Fitting a nanobody to a SiaC family protein

A proline sits in a loop of this target, between isoleucines and just ahead of a strand, offering a small nonpolar ring for a binder to rest against. The target is a SiaC family regulatory phosphoprotein domain-containing protein from Bacteroidota, and the binder was a nanobody. All structures and effects here came from computational predictions of the interface, and none was measured.

The target sequence, possibly one domain of the protein: MEKVHILPTNKTPEYLLEPKGNIKIKGRAIDESRTGIPEQVMKWIDSYLLNPADSTEVVIALEFLNSFNTIVLTSILKKMTQLIQQRRKLHIKWYYEEDDVDIFDRGEYISTVIDIPIEFIKTENISDC

The starting nanobody: QVQLQESGGGLVQPGGSLRLSCAASGFDVDDIPMGWFRQAPGKEREFVAASYSRWDITNYADSVKGRFTISTDNAKNTVYLQMNSLNSGDTAVYYCAAGKNKNVVPSEPEFYAYWGQGTQVTVSS

Predicted complex (target, then binder):
């Protein structure tokens, strides 16, 4: 299957989806319209889960994340947890800036809902992640 | 009843090695995130390494990557920090810590609930 790179906008994040098990979601997740992007990402994940890499790393580096897109991101990450049932490794890294309580709290919420550990990594500049 | 006891600190020459141990009682070390932190005189406590052995998670501060290794021995309920290629910047009191939330693997000390008393590591030239 092919690598997918969805370019960011001011309101939608960048997605980097690599079949070798490197996934990145970064930028700004504030658009509440029906862009079709979440559906495209979910389709890619469905195909990936048919023959996934032994280890999958998901990097979340969001400058902004509203409550609508927190639900969308939760759904994406929840589907990824199927890797655990397939006995594959899944590591989720959640980057946050020191004073961004909202980003941290949304990551903690997601970790509770999906019930797997998330690594929380403080960074001085989230756009460099 | 939860207790963490560090040992293995001491005086070492630059370029030398030490292995710190953190013996835990009252809980299983593979059931929650475990961390190593250090504090030099006049400085804030800083993150060194974290592990969550049940989930095969390890994470290191940039200043120690490639030189330090965190590991666990679940049979002894003990966490280790192997420190190689030590330099004077590594001089500090080293603390073992256990996380508050089993689903959060943090690098900040405020997210850890239980702490040992610390062990002194001194790198002198």
């Amino acid at each position: 299957m092919e690598k997918v790179h969805i370019l960011p906008t001011n309101k939608t994040p960048e997605y980097l989806l690599e079949p070798k098990g490197n996934i990145k979601i970064k930028g700004r997740a504030i658009d509440e319209s029906r862009t079709g992007i979440p559906e495209q990402v979910m389709k890619w994940i469905d195909s990936y889960l048919l023959n996934p890499a032994d280890s999958t790393e998901v990097v979340i580096a969001l400058e902004f994340l509203n409550s609508f897109n927190t639900i969308v991101l939760t759904s994406i990450l929840k589907k990824m947890t199927q890797l655990i049932q397939q006995r594959r490794k899944l590591h989720i890294k959640w980057y946050y800036e020191e004073d961004d309580v909202d980003i941290f709290d949304r990551g903690e919420y997601i970790s509770t809902v999906i019930d797997i550990p998330i690594e929380f990594i403080k960074t001085e500049n989230i756009s460099d992640c | 009843q939860v207790q963490l006891q560090e040992s293995g600190g001491g005086l070492v020459q630059p370029g030398g090695s030490l292995r710190l141990s953190c013996a835990a009682s009252g809980f299983d070390v593979d059931d929650i995130p475990m961390g190593w932190f250090r504090q030099a005189p006049g400085k804030e406590r800083e993150f060194v390494a974290a592990s969550y052995s049940r989930w095969d998670i390890t994470n290191y501060a940039d200043s120690v990557k490639g030189r330090f290794t965190i590991s666990t021995d679940n049979a002894k309920n003990t966490v280790y920090l192997q420190m190689n290629s030590l330099n004077s910047g590594d001089t500090a009191v080293y603390y073992c810590a256990a996380g508050k939330n089993k689903n959060v693997v943090p690098s900040e000390p405020e997210f850890y609930a239980y702490w040992g008393q610390g062990t002194q590591v001194t790198v002198s030239s």

Residues are numbered sequentially along each chain, not by an antibody scheme. At the start, the nanobody's CDR2 loop lay over that proline, the target's Pro117, while CDR3 ran alongside the target's Ile118 to Phe120 and reached a nearby helix. Each mutant was made from the best design so far, the current lead, and compared with it.

The first mutant changed CDR3 valine 104 to proline and valine 105 to glycine. Val104 had rested against the target's Glu108 and Phe120, while Val105 made backbone hydrogen bonds with Ile118 and Phe120. The pair was predicted to impair binding severely, and no reliable bound structure emerged. Proline restricts the backbone and glycine loosens it, so either could have upset this strand-like pairing.

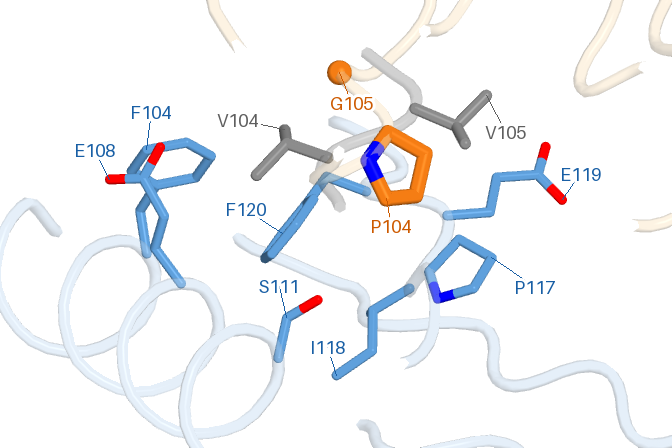
Valine 104 to proline and valine 105 to glycine near the target's Glu108, Ile118 and Phe120, with old side chains gray, new ones orange and target residues blue. Dashes in these pictures mark polar contacts in a single prediction; the text counts only contacts that most of the models share.

Valine 104 to leucine lengthened the side chain lying against the target's Glu108 and Phe120. The thing to know is that it weakened the predicted interaction. Leu104 kept only Phe120, and the binder's Asn101 lost its hydrogen bond to the target's Glu108. Leucine branches farther from the backbone than valine, which may have suited the space poorly.

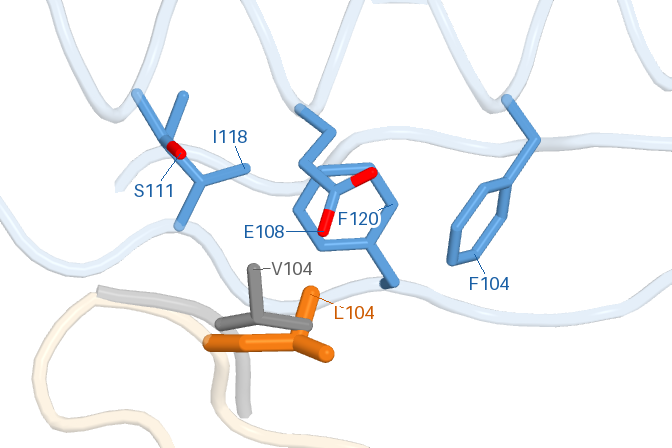
Valine 104 to leucine, with the target's Phe104, Glu108 and Phe120.

Next came CDR3 asparagine 103 to arginine. The asparagine had touched the target's Ser111 and Ile116 and hydrogen bonded to Asp115 and the Ile118 backbone. In the model, the substitution made the binder less sticky. Arginine kept the backbone link and reached Ser111 and Thr112, but gave up Asp115 and Ile116. A compact polar group seemed the better fit.

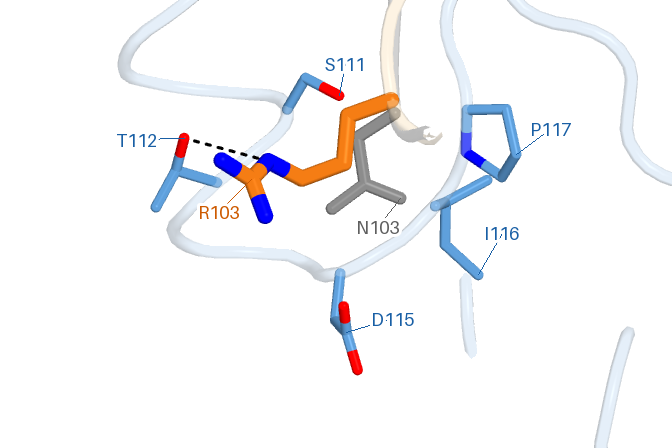
Asparagine 103 to arginine, among the target's Ser111, Thr112, Asp115 and Ile116.

Farther along CDR3, glutamate 108 to threonine was paired with phenylalanine 111 to lysine. The glutamate had formed a salt bridge with the target's Lys122, and the phenylalanine had leaned on the target's Phe104. Placed in the current lead, they shifted predicted binding favorably, and both were carried forward. Each new side chain kept its partner, though the salt bridge was gone, and the binder's Ser107 gained a hydrogen bond to the Lys122 backbone. With other contacts lost too, the gain had no clear explanation.

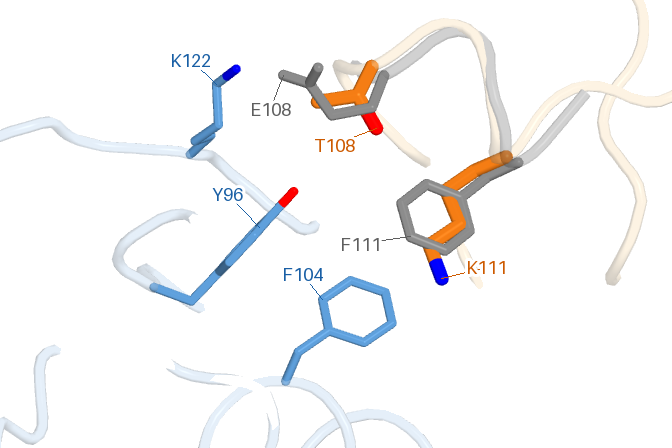
Glutamate 108 to threonine and phenylalanine 111 to lysine, with the target's Tyr96, Phe104 and Lys122.

Valine 104 to threonine swapped a methyl for a hydroxyl beside the target's Glu108 and Phe120. Predicted engagement waned sharply, leaving no trustworthy complex. Since the two residues are nearly the same shape, polarity was the likely culprit: a hydroxyl against an aromatic ring can lose its water without finding a good replacement partner.

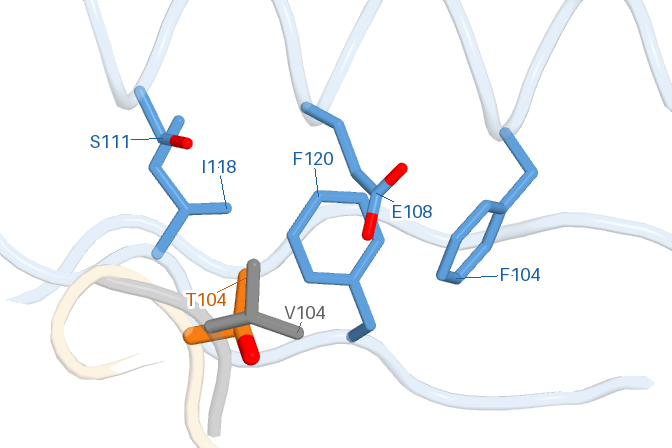
Valine 104 to threonine, beside the target's Glu108, Ile118 and Phe120.

In CDR2, asparagine 59 to isoleucine replaced a residue that only grazed the target's Glu119 and Ile121. This was predicted to improve binding, and the mutant became the current lead. Ile59 settled against Glu119, taking over from the binder's Ile57 and Val105. Asn101 regained its bond to the target's Glu108, while Ser107 lost its bond to Lys122. Glutamate has a nonpolar stem beneath its charge, which isoleucine may have covered well.

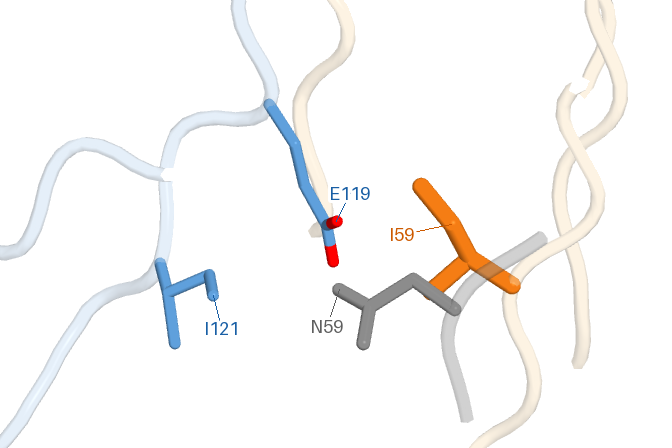
Asparagine 59 to isoleucine, near the target's Glu119 and Ile121.

The next mutant combined tryptophan 55 to tyrosine in CDR2 with proline 106 to serine and threonine 108 back to glutamate in CDR3. Trp55 had covered the target's Ile84, Ile116 and Pro117, Pro106 had brushed Phe120, and Thr108 had touched Lys122. What mattered was that the set strengthened the modelled interaction, so all three were kept. Tyr55 covered the same patch, Ser106 stayed peripheral, and the Lys122 salt bridge returned. The binder's Ile57 also reached the target's His91. The restored charge pair plausibly helped, but no substitution was tested alone.

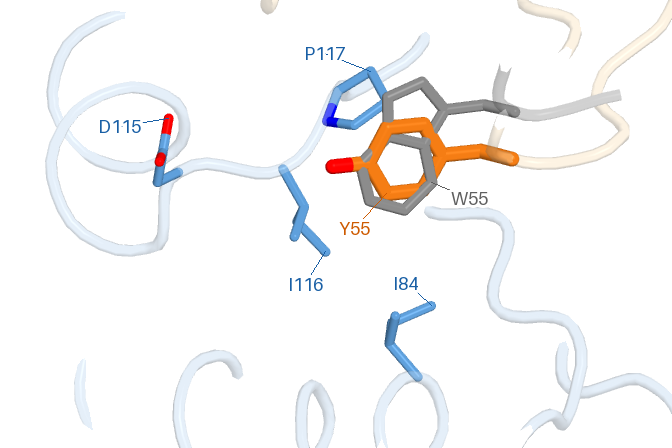
Tryptophan 55 to tyrosine, with the target's Ile84, Ile116 and Pro117.

Isoleucine 59 to valine came with asparagine 103 to aspartate. Ile59 had lain on the target's Glu119, and Asn103 had touched Ser111 and paired with the Ile118 backbone. Together they rendered the binder less sticky in the prediction. Val59 still met Glu119, and Asp103 hydrogen bonded to Ser111 and Thr112, but its negative charge sat close to the target's Asp115. Repulsion was a likely cost, though the smaller valine may have contributed.

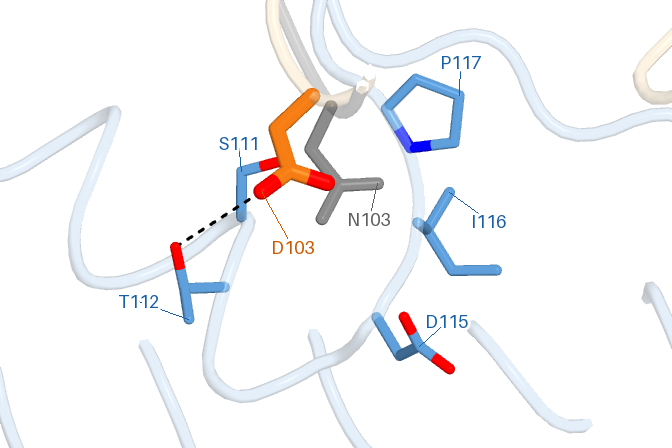
Asparagine 103 to aspartate, near the target's Ser111, Thr112 and Asp115.

Valine 104 to alanine trimmed the side chain resting on the target's Phe120. In the current lead, it moved computed binding unfavorably. Alanine still touched Phe120, but a lone methyl presumably buried less of the ring.

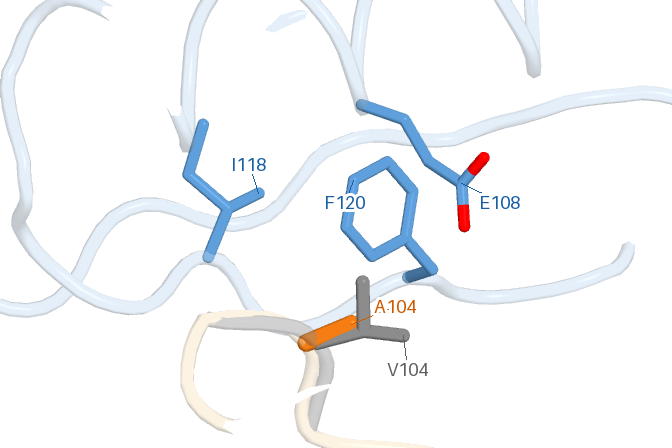
Valine 104 to alanine, with the target's Glu108, Ile118 and Phe120.

Three CDR2 substitutions followed together: tyrosine 52 to arginine, tyrosine 55 to valine and isoleucine 57 to valine. Tyr52 had touched the target's Pro117, Tyr55 had spanned Ile84, Ile116 and Pro117, and Ile57 had met His91. Modelled engagement of the target waned. Arg52 and Val57 kept their partners, but Val55 reached only Pro117, suggesting that it was too small for the nonpolar patch.

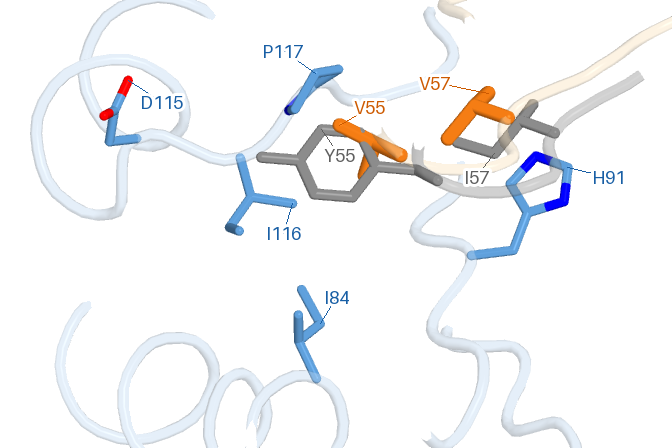
Tyrosine 55 to valine and isoleucine 57 to valine, with the target's Ile84, His91, Ile116 and Pro117.

Tyrosine 52 to arginine was then made alone, at the same contact with the target's Pro117. It was predicted to improve binding, and it joined the current lead. Arg52 stayed on the proline, the binder's Ile57 and Asn103 now touched it too, and Asn103 gained a hydrogen bond to the target's Ser111 backbone. Arginine formed no salt bridge, so it may have helped by letting its neighbors settle closer. The previous mutant's loss therefore pointed to one or both valines.

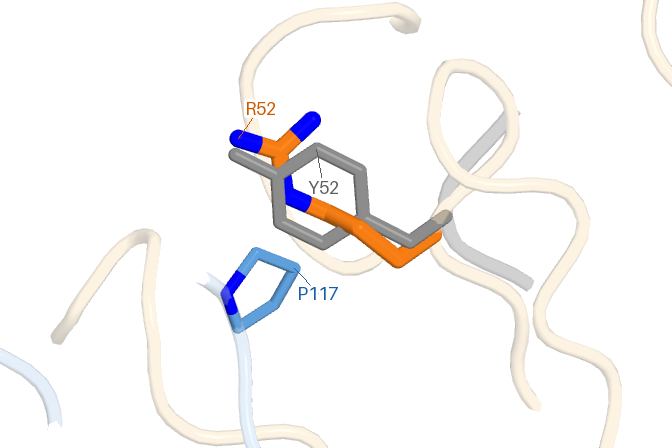
Tyrosine 52 to arginine, beside the target's Pro117.

Tyrosine 55 to leucine was tried with isoleucine 57 to lysine. The tyrosine had covered the target's Ile84, Ile116 and Pro117, and the isoleucine had touched His91 and Pro117. The upshot was a far weaker predicted interaction, with no dependable binding position. Losing the broad ring or bringing a charge onto a largely nonpolar surface could each have been responsible.

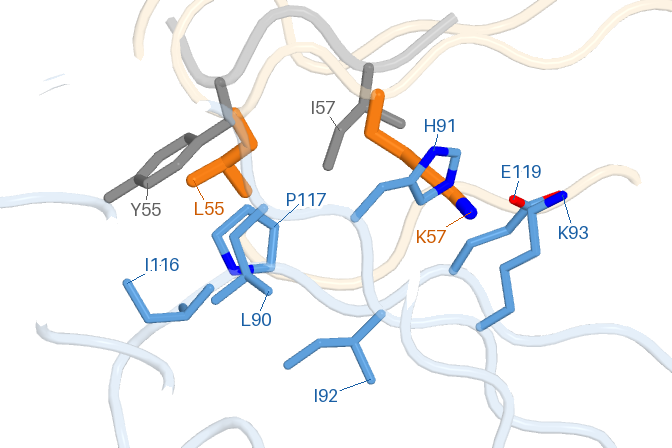
Tyrosine 55 to leucine and isoleucine 57 to lysine, laid onto the earlier design's pose near the target's His91, Ile116 and Pro117.

Aspartate 56 to arginine reversed the charge of a CDR2 residue that formed a salt bridge with the target's Lys89. In the model, the binder came out about as sticky as before, and the current lead stood. Arg56 still lay against Lys89 and made a backbone hydrogen bond with it. That may have offset the lost bridge, or the bridge may have been worth little.

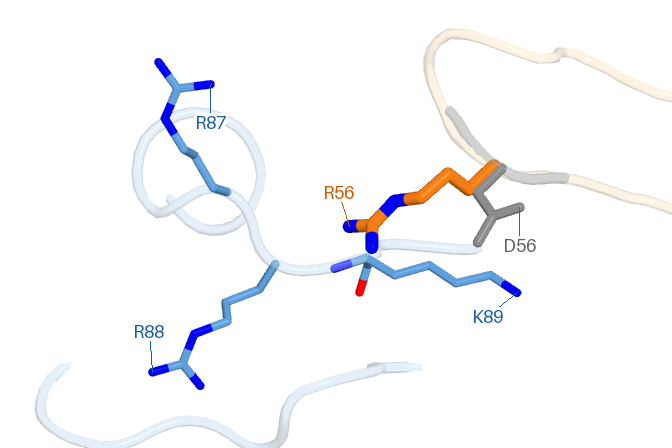
Aspartate 56 to arginine, with the target's Arg87, Arg88 and Lys89.

Another mutant changed isoleucine 57 to proline, lysine 102 to phenylalanine and asparagine 103 to alanine. Ile57 had touched the target's His91 and Pro117, CDR3's Lys102 had formed a salt bridge with Asp115, and Asn103 had hydrogen bonded to Ser111, Asp115 and Ile118. Added to the current lead, they shifted predicted binding very unfavorably, and no convincing complex was found. Stripping away Asp115's polar partners was one plausible cause, and distorting CDR2 with proline was another.

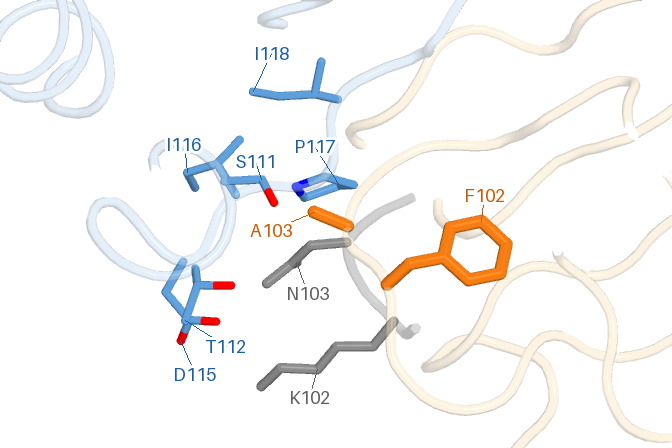
Asparagine 103 to alanine and lysine 102 to phenylalanine, laid onto the earlier design's pose near the target's Ser111, Asp115 and Ile118.

Valine 104 to methionine put a long, unbranched side chain at the contact with the target's Phe120. Computed engagement persisted roughly unchanged, and valine stayed. Met104 also reached the target's Phe104 and Glu108, while the binder's Asn101 lost its hydrogen bond to that glutamate. Flexibility may have let methionine fit where leucine had struggled.

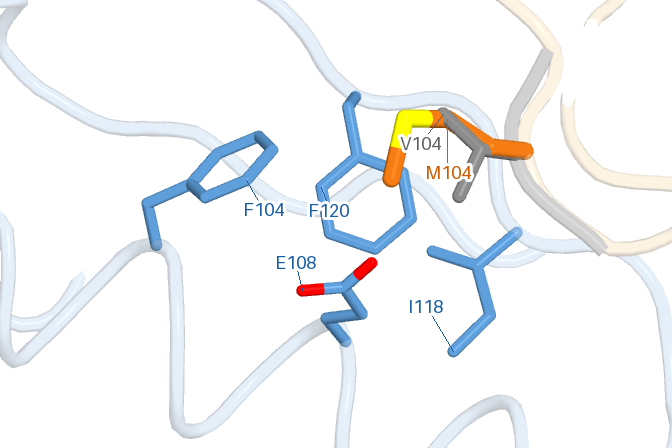
Valine 104 to methionine, among the target's Phe104, Glu108 and Phe120.

Aspartate 56 to serine, asparagine 101 to histidine and lysine 102 to serine altered the binder's polar links to the target's Lys89, Glu108 and Asp115, respectively. The combination was predicted to impair binding. Both salt bridges and the hydrogen bond disappeared, Ser102 merely skimmed Pro117, and the binder's Tyr55 slipped off the target's Ile84. Since the Lys89 bridge had seemed dispensable, the CDR3 changes were the likelier cause, though this was not isolated.

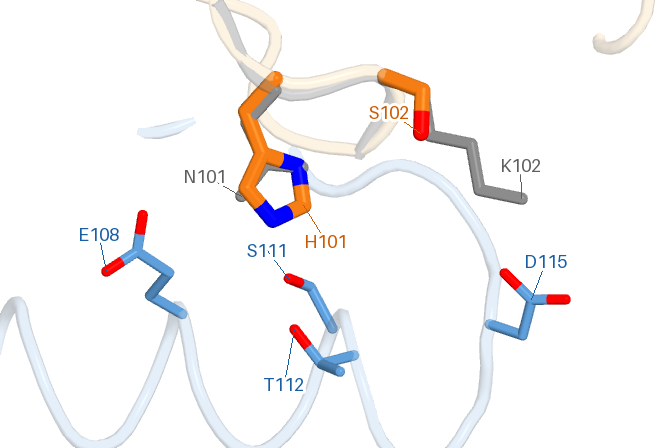
Asparagine 101 to histidine and lysine 102 to serine, with the target's Glu108, Ser111 and Asp115.

Tyrosine 55 to phenylalanine was combined with valine 104 to isoleucine. Tyr55 had covered the target's Ile84, Ile116 and Pro117, and Val104 had rested on Phe120. The point to take away is that the pair left the predicted interaction about the same, so neither was adopted. Phe55 covered the same patch, suggesting that the ring mattered more than the hydroxyl. Ile104 kept Phe120 and touched the target's Glu108, which again lost its bond to the binder's Asn101.

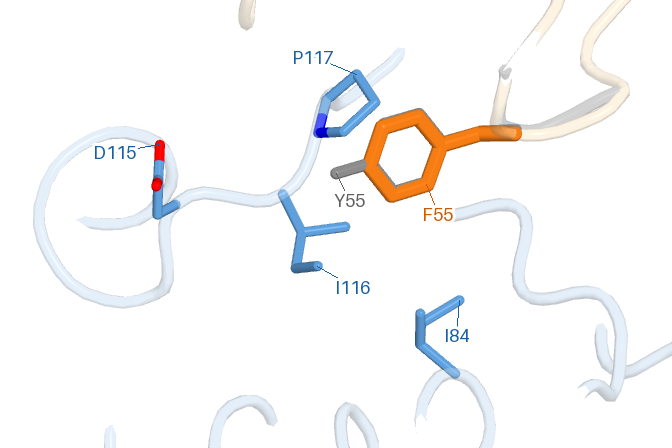
Tyrosine 55 to phenylalanine, with the target's Ile84, Ile116 and Pro117.

The best design overall was the lead formed by making tyrosine 52 to arginine alone. It differed from the start by Arg52, Tyr55, Ile59, Ser106 and Lys111, with position 108 back at glutamate. It was predicted to bind far better than the starting nanobody, through a confidently modelled interface.

Its sequence: QVQLQESGGGLVQPGGSLRLSCAASGFDVDDIPMGWFRQAPGKEREFVAASRSRYDITIYADSVKGRFTISTDNAKNTVYLQMNSLNSGDTAVYYCAAGKNKNVVSSEPEKYAYWGQGTQVTVSS

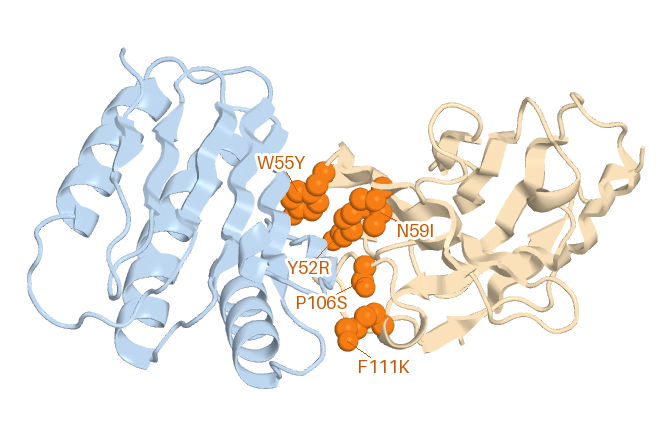
The whole final complex, with the target pale blue, the binder pale orange and side chains that differ from the start as orange spheres.

For this target, the predictions favored a CDR3 whose backbone pairs with the target's Ile118 and Phe120 through binder positions 103 and 105. Position 103 did best as asparagine, compact, neutral and able to hydrogen bond with Ser111 and Asp115. Position 104 needed a nonpolar side chain of suitable shape against Phe120: valine served, as did methionine and apparently isoleucine. The best design also paired its Lys102 with the target's Asp115, its Glu108 with Lys122 and its Asn101 with the target's Glu108, although their separate worth was not established.

In CDR2, the predictions favored an aromatic ring at binder position 55 over the target's Ile84, Ile116 and Pro117, arginine at 52 and isoleucine at 57 beside that proline, and isoleucine at 59 against Glu119. Position 56 tolerated either charge. They argued against leucine, alanine or especially threonine at binder position 104, and against arginine at 103. From combined substitutions only, they also warned against aspartate or alanine at 103, a nonaromatic residue at 55, lysine or proline at 57, and proline at 104 with glycine at 105.